# Swaps in a minibinder against a response regulator receiver protein

The target was a response regulator receiver protein from Pirellulaceae.

Target sequence: MGFGLMGQSFAVLSPVPLTTANPDKTKTPRLMVVDCDVNFVESQRRVFRPYDVDFLAAFNSKQASWRIATEKPDLIISDTQTLYGDGQNLVQWLQDNAALRRIPVIVASNESDGNETRCQHTQLTADDFVAKPVATDQMRQVVGRYIPLKLKERS

Starting minibinder: MSLEERIEEVIERMFEKFFENGSLDDDLVSDDIREFRSLLRELKKINPDKTIPVFDIYGELADEYYDENGDDEISDKIFDLIKKAIQ

Predicted structure:
Amino acid sequence: MGFGLMGQSFAVLSPVPLTTANPDKTKTPRLMVVDCDVNFVESQRRVFRPYDVDFLAAFNSKQASWRIATEKPDLIISDTQTLYGDGQNLVQWLQDNAALRRIPVIVASNESDGNETRCQHTQLTADDFVAKPVATDQMRQVVGRYIPLKLKERS
Amino acid sequence: MSLEERIEEVIERMFEKFFENGSLDDDLVSDDIREFRSLLRELKKINPDKTIPVFDIYGELADEYYDENGDDEISDKIFDLIKKAIQ
Repeated sequence: MGFGLMGQSFAVLSPVPLTTANPDKTKTPRLMVVDCDVNFVESQRRVFRPYDVDFLAAFNSKQASWRIATEKPDLIISDTQTLYGDGQNLVQWLQDNAALRRIPVIVASNESDGNETRCQHTQLTADDFVAKPVATDQMRQVVGRYIPLKLKERS
Repeated sequence: MSLEERIEEVIERMFEKFFENGSLDDDLVSDDIREFRSLLRELKKINPDKTIPVFDIYGELADEYYDENGDDEISDKIFDLIKKAIQ
């Protein structure tokens, strides 16, 4: 997301390579976190901040559905409380679109008696699950099963 | 400048003031917070749903600041100030 690129009037023109294009760059993986709790989303941004990961936040279903469709994340961490369409959970919503259904989903949720049935259904259909509160090392380990986590150069 | 660009500029100033002064004293950024609240009121008039994109702006700036300075303490302080201002 290119916020604040105002004042980038100077274009550093890279020379056009005349050599054979090298199909060499692995794209920076895109990790998306969907949660209405801004504290959780920002805590996860902080967890992955040292890594070469393109972090995408979504705080509600409108933002999430739009950003998933346009950015096509490589992995989504989602709460169980964000609902789409006619009350679908994220996994159900993704499965209605062939282009999106292969995106792996990790569910991060509090264990709660009030939403036990919905939480259990989402957990059974998702690719992975973590219980909140989640330790930094635990989340990195789970996420690392799905996307490469490479440390950024000097911060 | 768009309202989002102005909000970004205000948040950037808060990062700079805390970094340059080596301090997290709220008084360093009291004028910035006042301007931020004013910009939030204007943003809500245009698009009430856009209050949440403020955390997108903050998050990107915090990541950039970490890449340059290796610091999360200033980011955490600004996050708390932004949350209080939005309430």

All structures and binding outcomes described here came from computation, and none was measured.

## The rim of the interface and the middle of helix 3

The first mutant combined E4F, E5G and E68S, and its predicted affinity was much lower than that of the starting design, which remained the template. Binder positions 4 and 5, in helix 1, had no lasting contact with the target before or after. E68, in helix 3, had only grazed target R154, and serine lost even that. The binder shifted on the target, but these contacts hardly explain so large a drop. Glycine may have loosened helix 1.

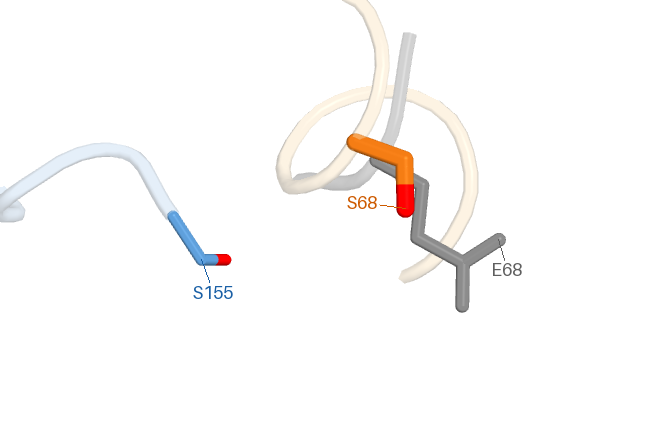
E68S near target S155, with the old side chain in gray, the new one in orange and target residues in blue. Throughout, dashed lines are the polar contacts of just the one model drawn; only those that persist from model to model count as bonds in the text.

With D56E, Y58F and L61I, all in helix 3, the modelled interface deteriorated. E56 kept the hydrogen bond to target Q63 and the salt bridge to target R67, F58 still lay against target E42, and position 61 stayed out of contact. The binder moved, yet no lost contact at these positions accounted for the result. The missing tyrosine hydroxyl and the β-branched isoleucine, less comfortable in a helix than leucine, were both possible causes.

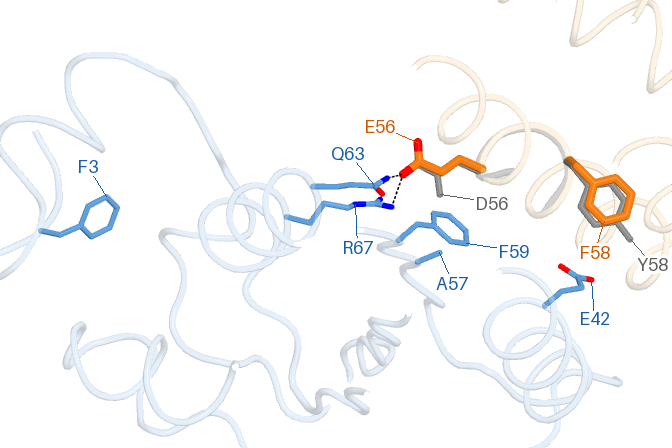
D56E and Y58F, with target E42, A57, F59, Q63 and R67.

A mutant carrying D56N, E60L and E68Q was predicted to bind more weakly. Neutral N56 gave up the bonds to target Q63 and R67 and merely brushed that patch as the binder shifted. L60 skimmed target R45 as the glutamate had, while Q68 lost touch with target R154. Each swap removed a negative charge from a helix facing an arginine-rich surface, which plausibly reduced the attraction.

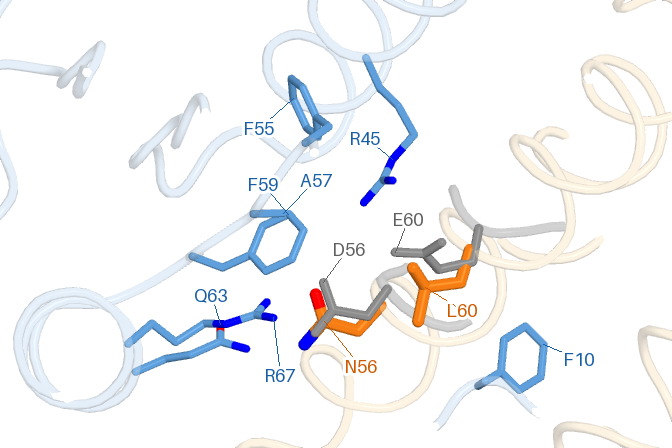
D56N and E60L, with target R45, A57, F59, Q63 and R67.

Together, Y58N, Y66A and K83L were predicted to destabilize the complex severely, and the binder could no longer be placed reliably. In the template, Y58 had rested on target E42, Y66 had covered target R49 and P50, and K83, in helix 4, had hydrogen-bonded to target N39. The swaps removed broad aromatic surfaces and a hydrogen-bond donor at once, so their shares of the damage could not be separated.

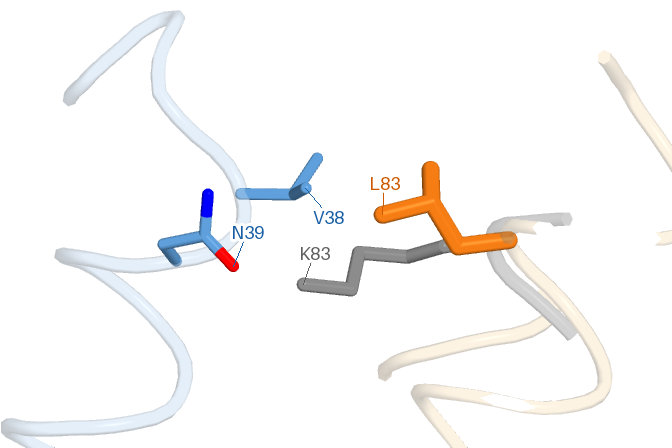
K83L laid onto the template's pose, beside target V38 and N39.

## The arginine ridge and the patch around target F59

Predicted affinity was far lower for M1P, D63E and D72E, with no dependable binding position. The binder's first residue had been away from the interface. Its D63, in helix 3, had formed salt bridges with target R45 and R49, and its D72, in the following loop, with target R46 and R49. Glutamate preserves the charge but adds a methylene group, so at least one of these sites may have depended on aspartate's shorter reach.

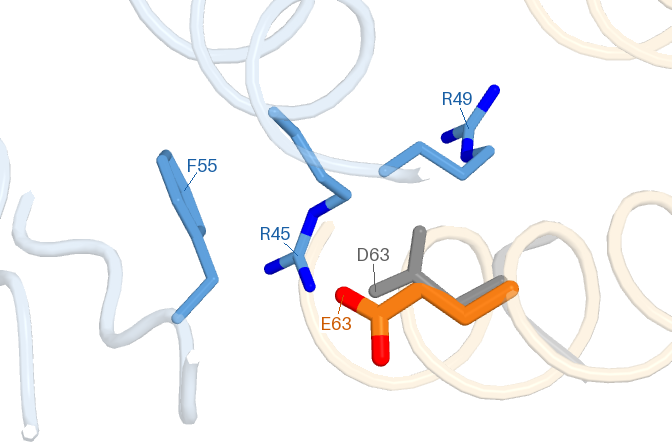
D63E laid onto the template's pose, with target R45, R49 and F55.

The next mutant carried T51I, I52L and F55Y at the start of helix 3, and the modelled interface improved. It became the template. I51 made no persistent contact, L52 sat against target F59 as isoleucine had, and Y55 retained the packing on target V38 and F59. The binder resettled so that its D56 gained a salt bridge with target R45 and lost the hydrogen bond to target Q63. Reshaping the hydrophobic contact may have seated the helix better, though no single swap could be credited.

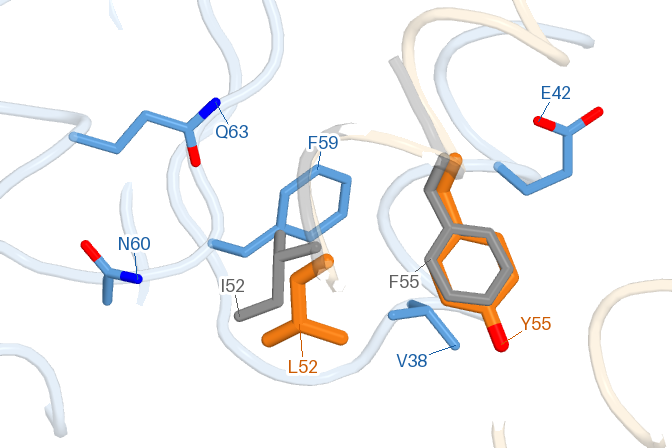
F55Y and I52L, with target V38, E42, F59, N60 and Q63.

Y58N, Y66W and G70S gave a mutant predicted to bind much more weakly than this new template, with no convincing placement. Asparagine again replaced the ring lying on target E42. Tryptophan was bulkier than Y66, which now contacted target R49, P50 and R154, and serine replaced a noncontacting loop glycine that may have helped the chain turn. Both Y58N mutants had fared badly, but both also altered Y66.

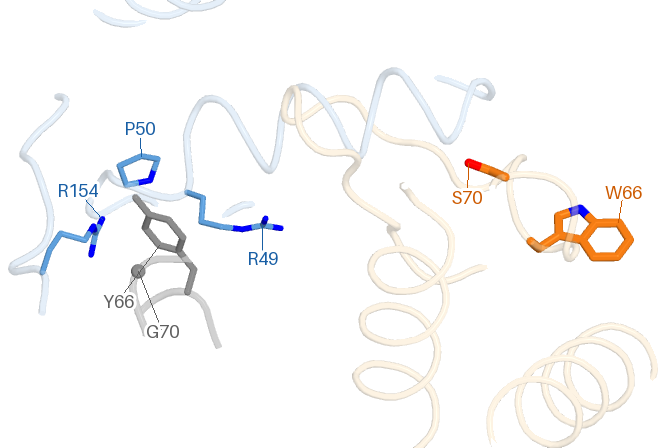
Y66W and G70S laid onto the template's pose, near target R49, P50 and R154.

The combination of L52E, D56S and D72Y was predicted to destabilize the complex greatly and left its arrangement uncertain. Glutamate put a charge where leucine had met the ring of target F59. Serine removed the carboxylate that paired with target R45 and R67, and tyrosine removed the one that paired with target R46 and R49. Any of these mismatches could have contributed.

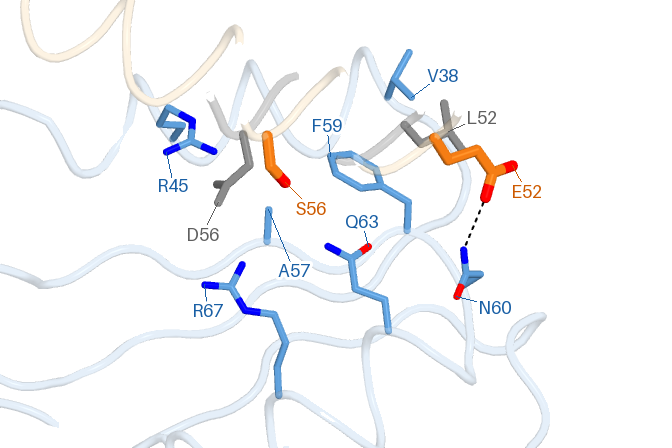
D56S and L52E, with target R45, A57, F59, Q63 and R67.

D56E on its own left predicted affinity essentially unchanged, and the template kept its aspartate. Glutamate preserved the salt bridges to target R45 and R67, and added packing on target A57 and a hydrogen bond to its backbone, without evident benefit. The site apparently accepted either acid. This also cast suspicion on Y58F or L61I in the earlier D56E mutant, although that one came from a different template.

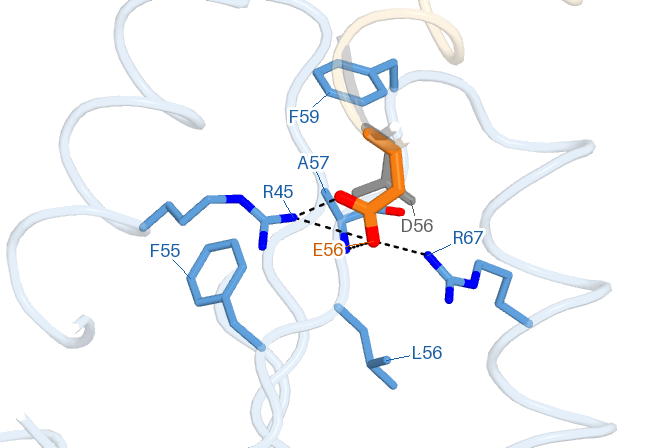
D56E with the old binder laid onto the new pose, among target R45, A57, F59 and R67.

With Y55K, D56W and Y66H, the modelled interface deteriorated sharply and no trustworthy complex emerged. Lysine brought a positive charge to the hydrophobic surface of target V38 and F59. Tryptophan replaced the acid between target R45 and R67, and histidine offered a smaller ring to target R49 and P50. Packing and charge pairing probably both suffered.

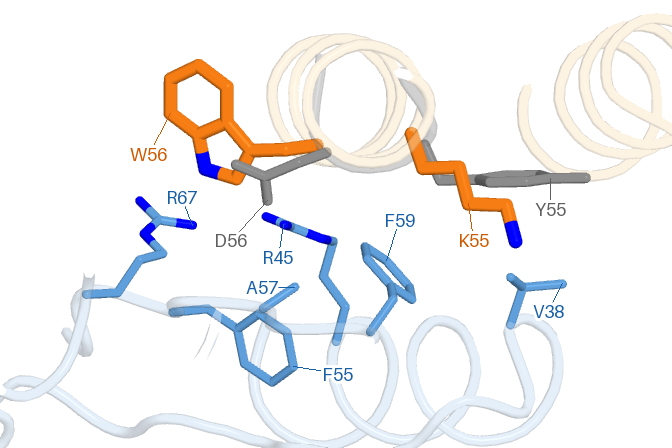
D56W and Y55K laid onto the template's pose, with target V38, R45, F59 and R67.

## Helix 4 and the close approach of helix 3

A mutant with E60H, A62R and F79L was predicted to bind more weakly. H60 lost the faint contact with target R45, while L79, in helix 4, still met target E42. Where A62 had just reached target R49, arginine pressed against target R46, bringing its charge close to both that residue and R45. Repulsion there may have driven the accompanying shift. Binder L52 gained packing on target A57, Q63 and R67, but Y55 left target V38, and target R45 lost its salt bridge with D56 and its packing with D63.

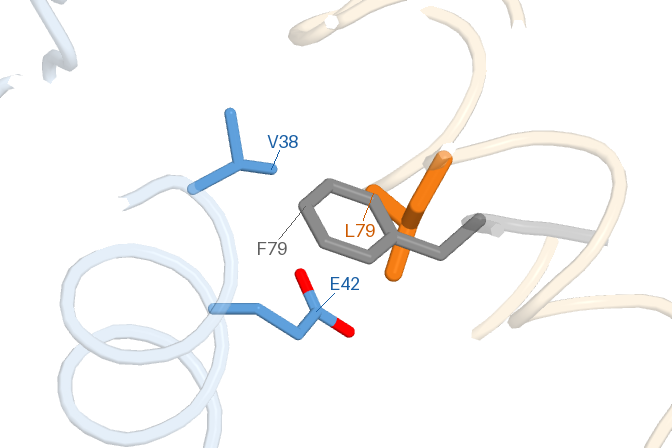
F79L with the old binder laid onto the new pose, beside target V38 and E42.

The single swap K83N made predicted affinity much lower. Lysine had hydrogen-bonded to target N39, whereas the shorter asparagine only grazed V38 and N39. The binder moved, gaining some packing on target Q63 and R46 but losing the D56 salt bridge to target R45, the packing of D63 on that arginine, and the packing of Y58 on target E42. The long lysine therefore seemed to tether helix 4 and help hold the rest of the interface in register.

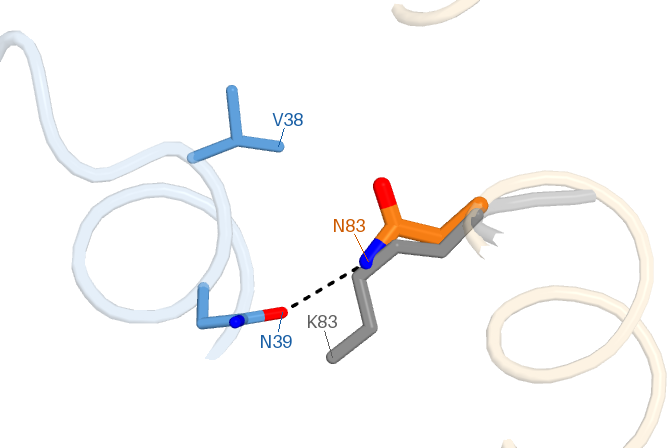
K83N with the old binder laid onto the new pose, beside target V38 and N39.

L52I, G59N and Y66F were predicted to destabilize the complex substantially, leaving the binder without a well-defined position. Isoleucine had already packed on target F59 in the starting design, and phenylalanine preserved the ring facing target R49 and P50, though not its hydroxyl. Binder G59 had lain just within reach of target R45 and R49, so an added side chain may have crowded them.

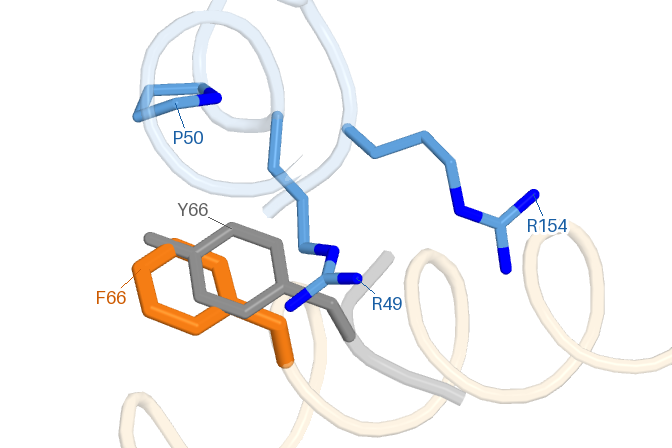
Y66F, with target R49, P50 and R154.

For G59E, D63Q and K83N, the modelled interface deteriorated drastically, again without a reliable placement. Glutamate filled the space over the glycine, and glutamine removed the charge that had paired with target R45 and R49. Since K83N alone had caused a large predicted loss, this mutant said little about the other swaps.

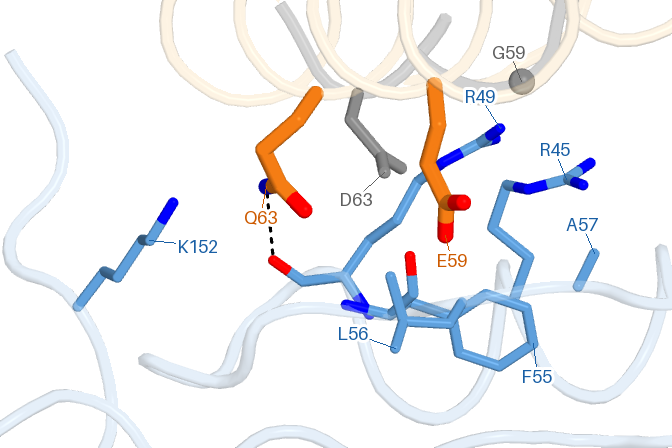
D63Q and G59E, with target R45, R49, A57 and K152.

## The aromatic residues facing target V38 and E42

Y55F, which restored the starting residue, was predicted to bind more tightly and was carried forward, with I51 and L52 still in place. Phenylalanine packed on target V38 and F59 just as tyrosine had. Elsewhere, the binder's loop residue D49 gained a backbone hydrogen bond with target N60, and D56 gained packing on target A57. The hydroxyl had shown no bonding partner, so removing it may have suited that particular seating. The earlier gain now seemed more likely to have come from T51I or I52L.

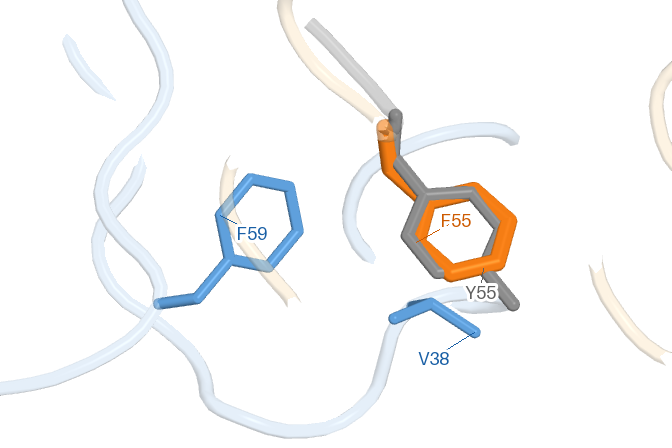
Y55F, with target V38 and F59.

Predicted affinity fell steeply with D56I, F79R and K83H, and the binding position became uncertain. Isoleucine could not replace the salt bridges to target R45 and R67. Arginine put a flexible, charged chain where F79 had packed on target V38 and E42. Histidine probably lacked the reach of K83, which had lain along target V38 and bonded to N39.

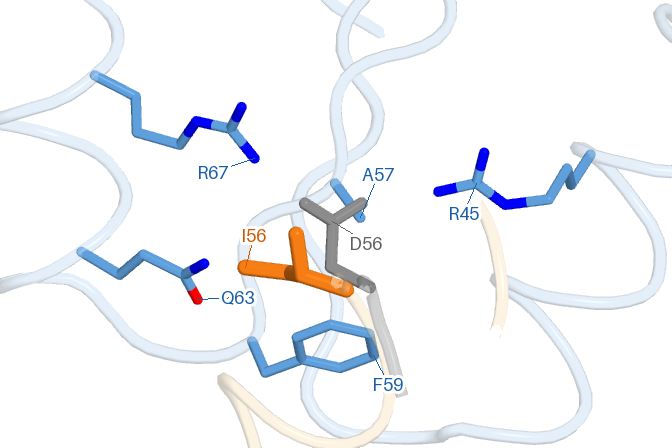
D56I laid onto the template's pose, with target R45, A57, F59, Q63 and R67.

Y58A, D63Q and D76E produced a mutant predicted to bind far more weakly, with no credible placement. In this template Y58 both packed on and hydrogen-bonded to target E42, and alanine could replace neither contact. Glutamine neutralized the partner of target R45 and R49, while glutamate lengthened the helix 4 acid paired with target R46. The effects could not be disentangled.

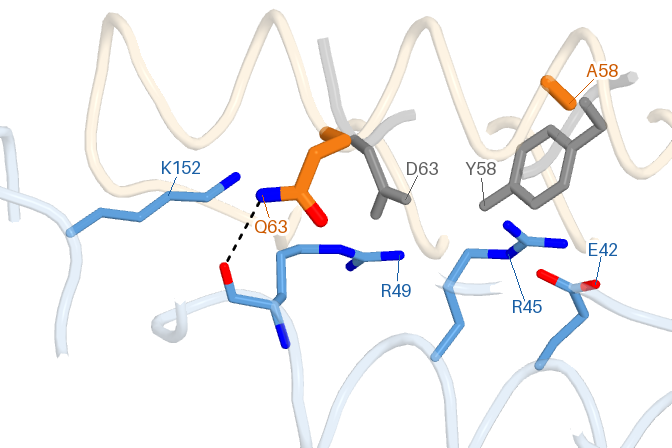
D63Q and Y58A, with target E42, R45, R49 and K152.

The swaps R6E, F55Y and N69Y were together predicted to stabilize the complex, and this mutant became the template. Position 6, in helix 1, and position 69, at the end of helix 3, stayed off the target. The binder shifted, and Y55 left target V38 to pack on V41, E42, R45, A57 and F59, now hydrogen-bonding to E42. Binder I51 reached target F59, L52 reached A57, and D49 gained a hydrogen bond to Q63. The D49 backbone bond to target N60, the packing of P53 on Q63 and the D56 salt bridge to R45 were lost.

Tyrosine thus appeared to suit position 55 when its hydroxyl had a partner, which would fit the earlier preference for phenylalanine. The other swaps may also have mattered, since R6E made the binder more negative opposite a basic surface.

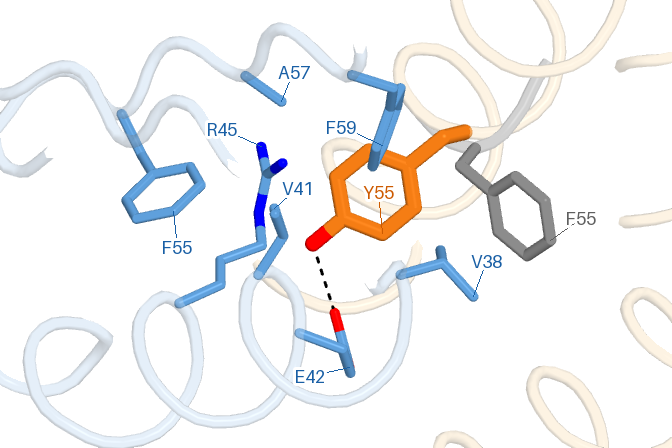
F55Y with the old binder laid onto the new pose, among target V38, V41, E42, R45, A57 and F59.

## What the target wants from a binder

The best design overall carried R6E, T51I, I52L, F55Y and N69Y. Its predicted affinity was much higher than that of the starting design, and its interface was modelled with confidence.

Final sequence: MSLEEEIEEVIERMFEKFFENGSLDDDLVSDDIREFRSLLRELKKINPDKILPVYDIYGELADEYYDEYGDDEISDKIFDLIKKAIQ

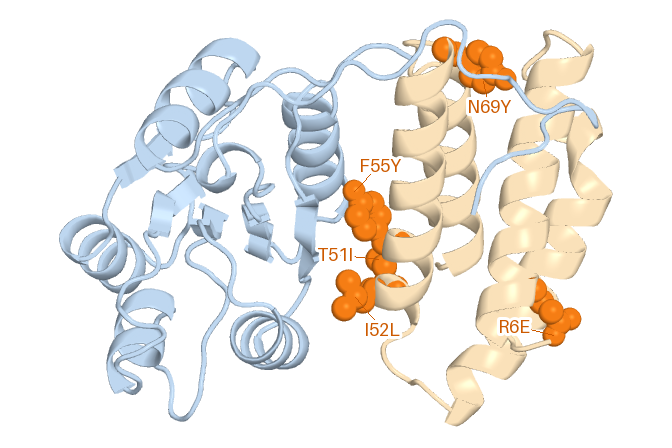
The final complex, with the target in pale blue, the binder in pale orange and side chains differing from the start as orange spheres.

The predictions favored hydrophobic side chains at binder positions 51 and 52 against the patch around target F59, with D49 hydrogen-bonding to target N60 and Q63. Position 55 suited phenylalanine, or tyrosine when it could bond to target E42. The favored designs also kept Y58 on target E42, Y66 on R49 and P50, and F79 on V38 and E42. The clearest single-swap evidence supported the long K83 reaching target N39.

Opposite the target's basic residues, the predictions favored acids: aspartate or glutamate at 56 for R67, D63 for R45 and R49, D72 for R49, D76 for R46, and the untested D67 for K152. They argued against shortening K83 and, less firmly because those swaps came in groups, against neutralizing the acids, lengthening D63, D72 or D76, shrinking the aromatic rings, enlarging G59, or placing a positive charge at 62 beside the target's arginines.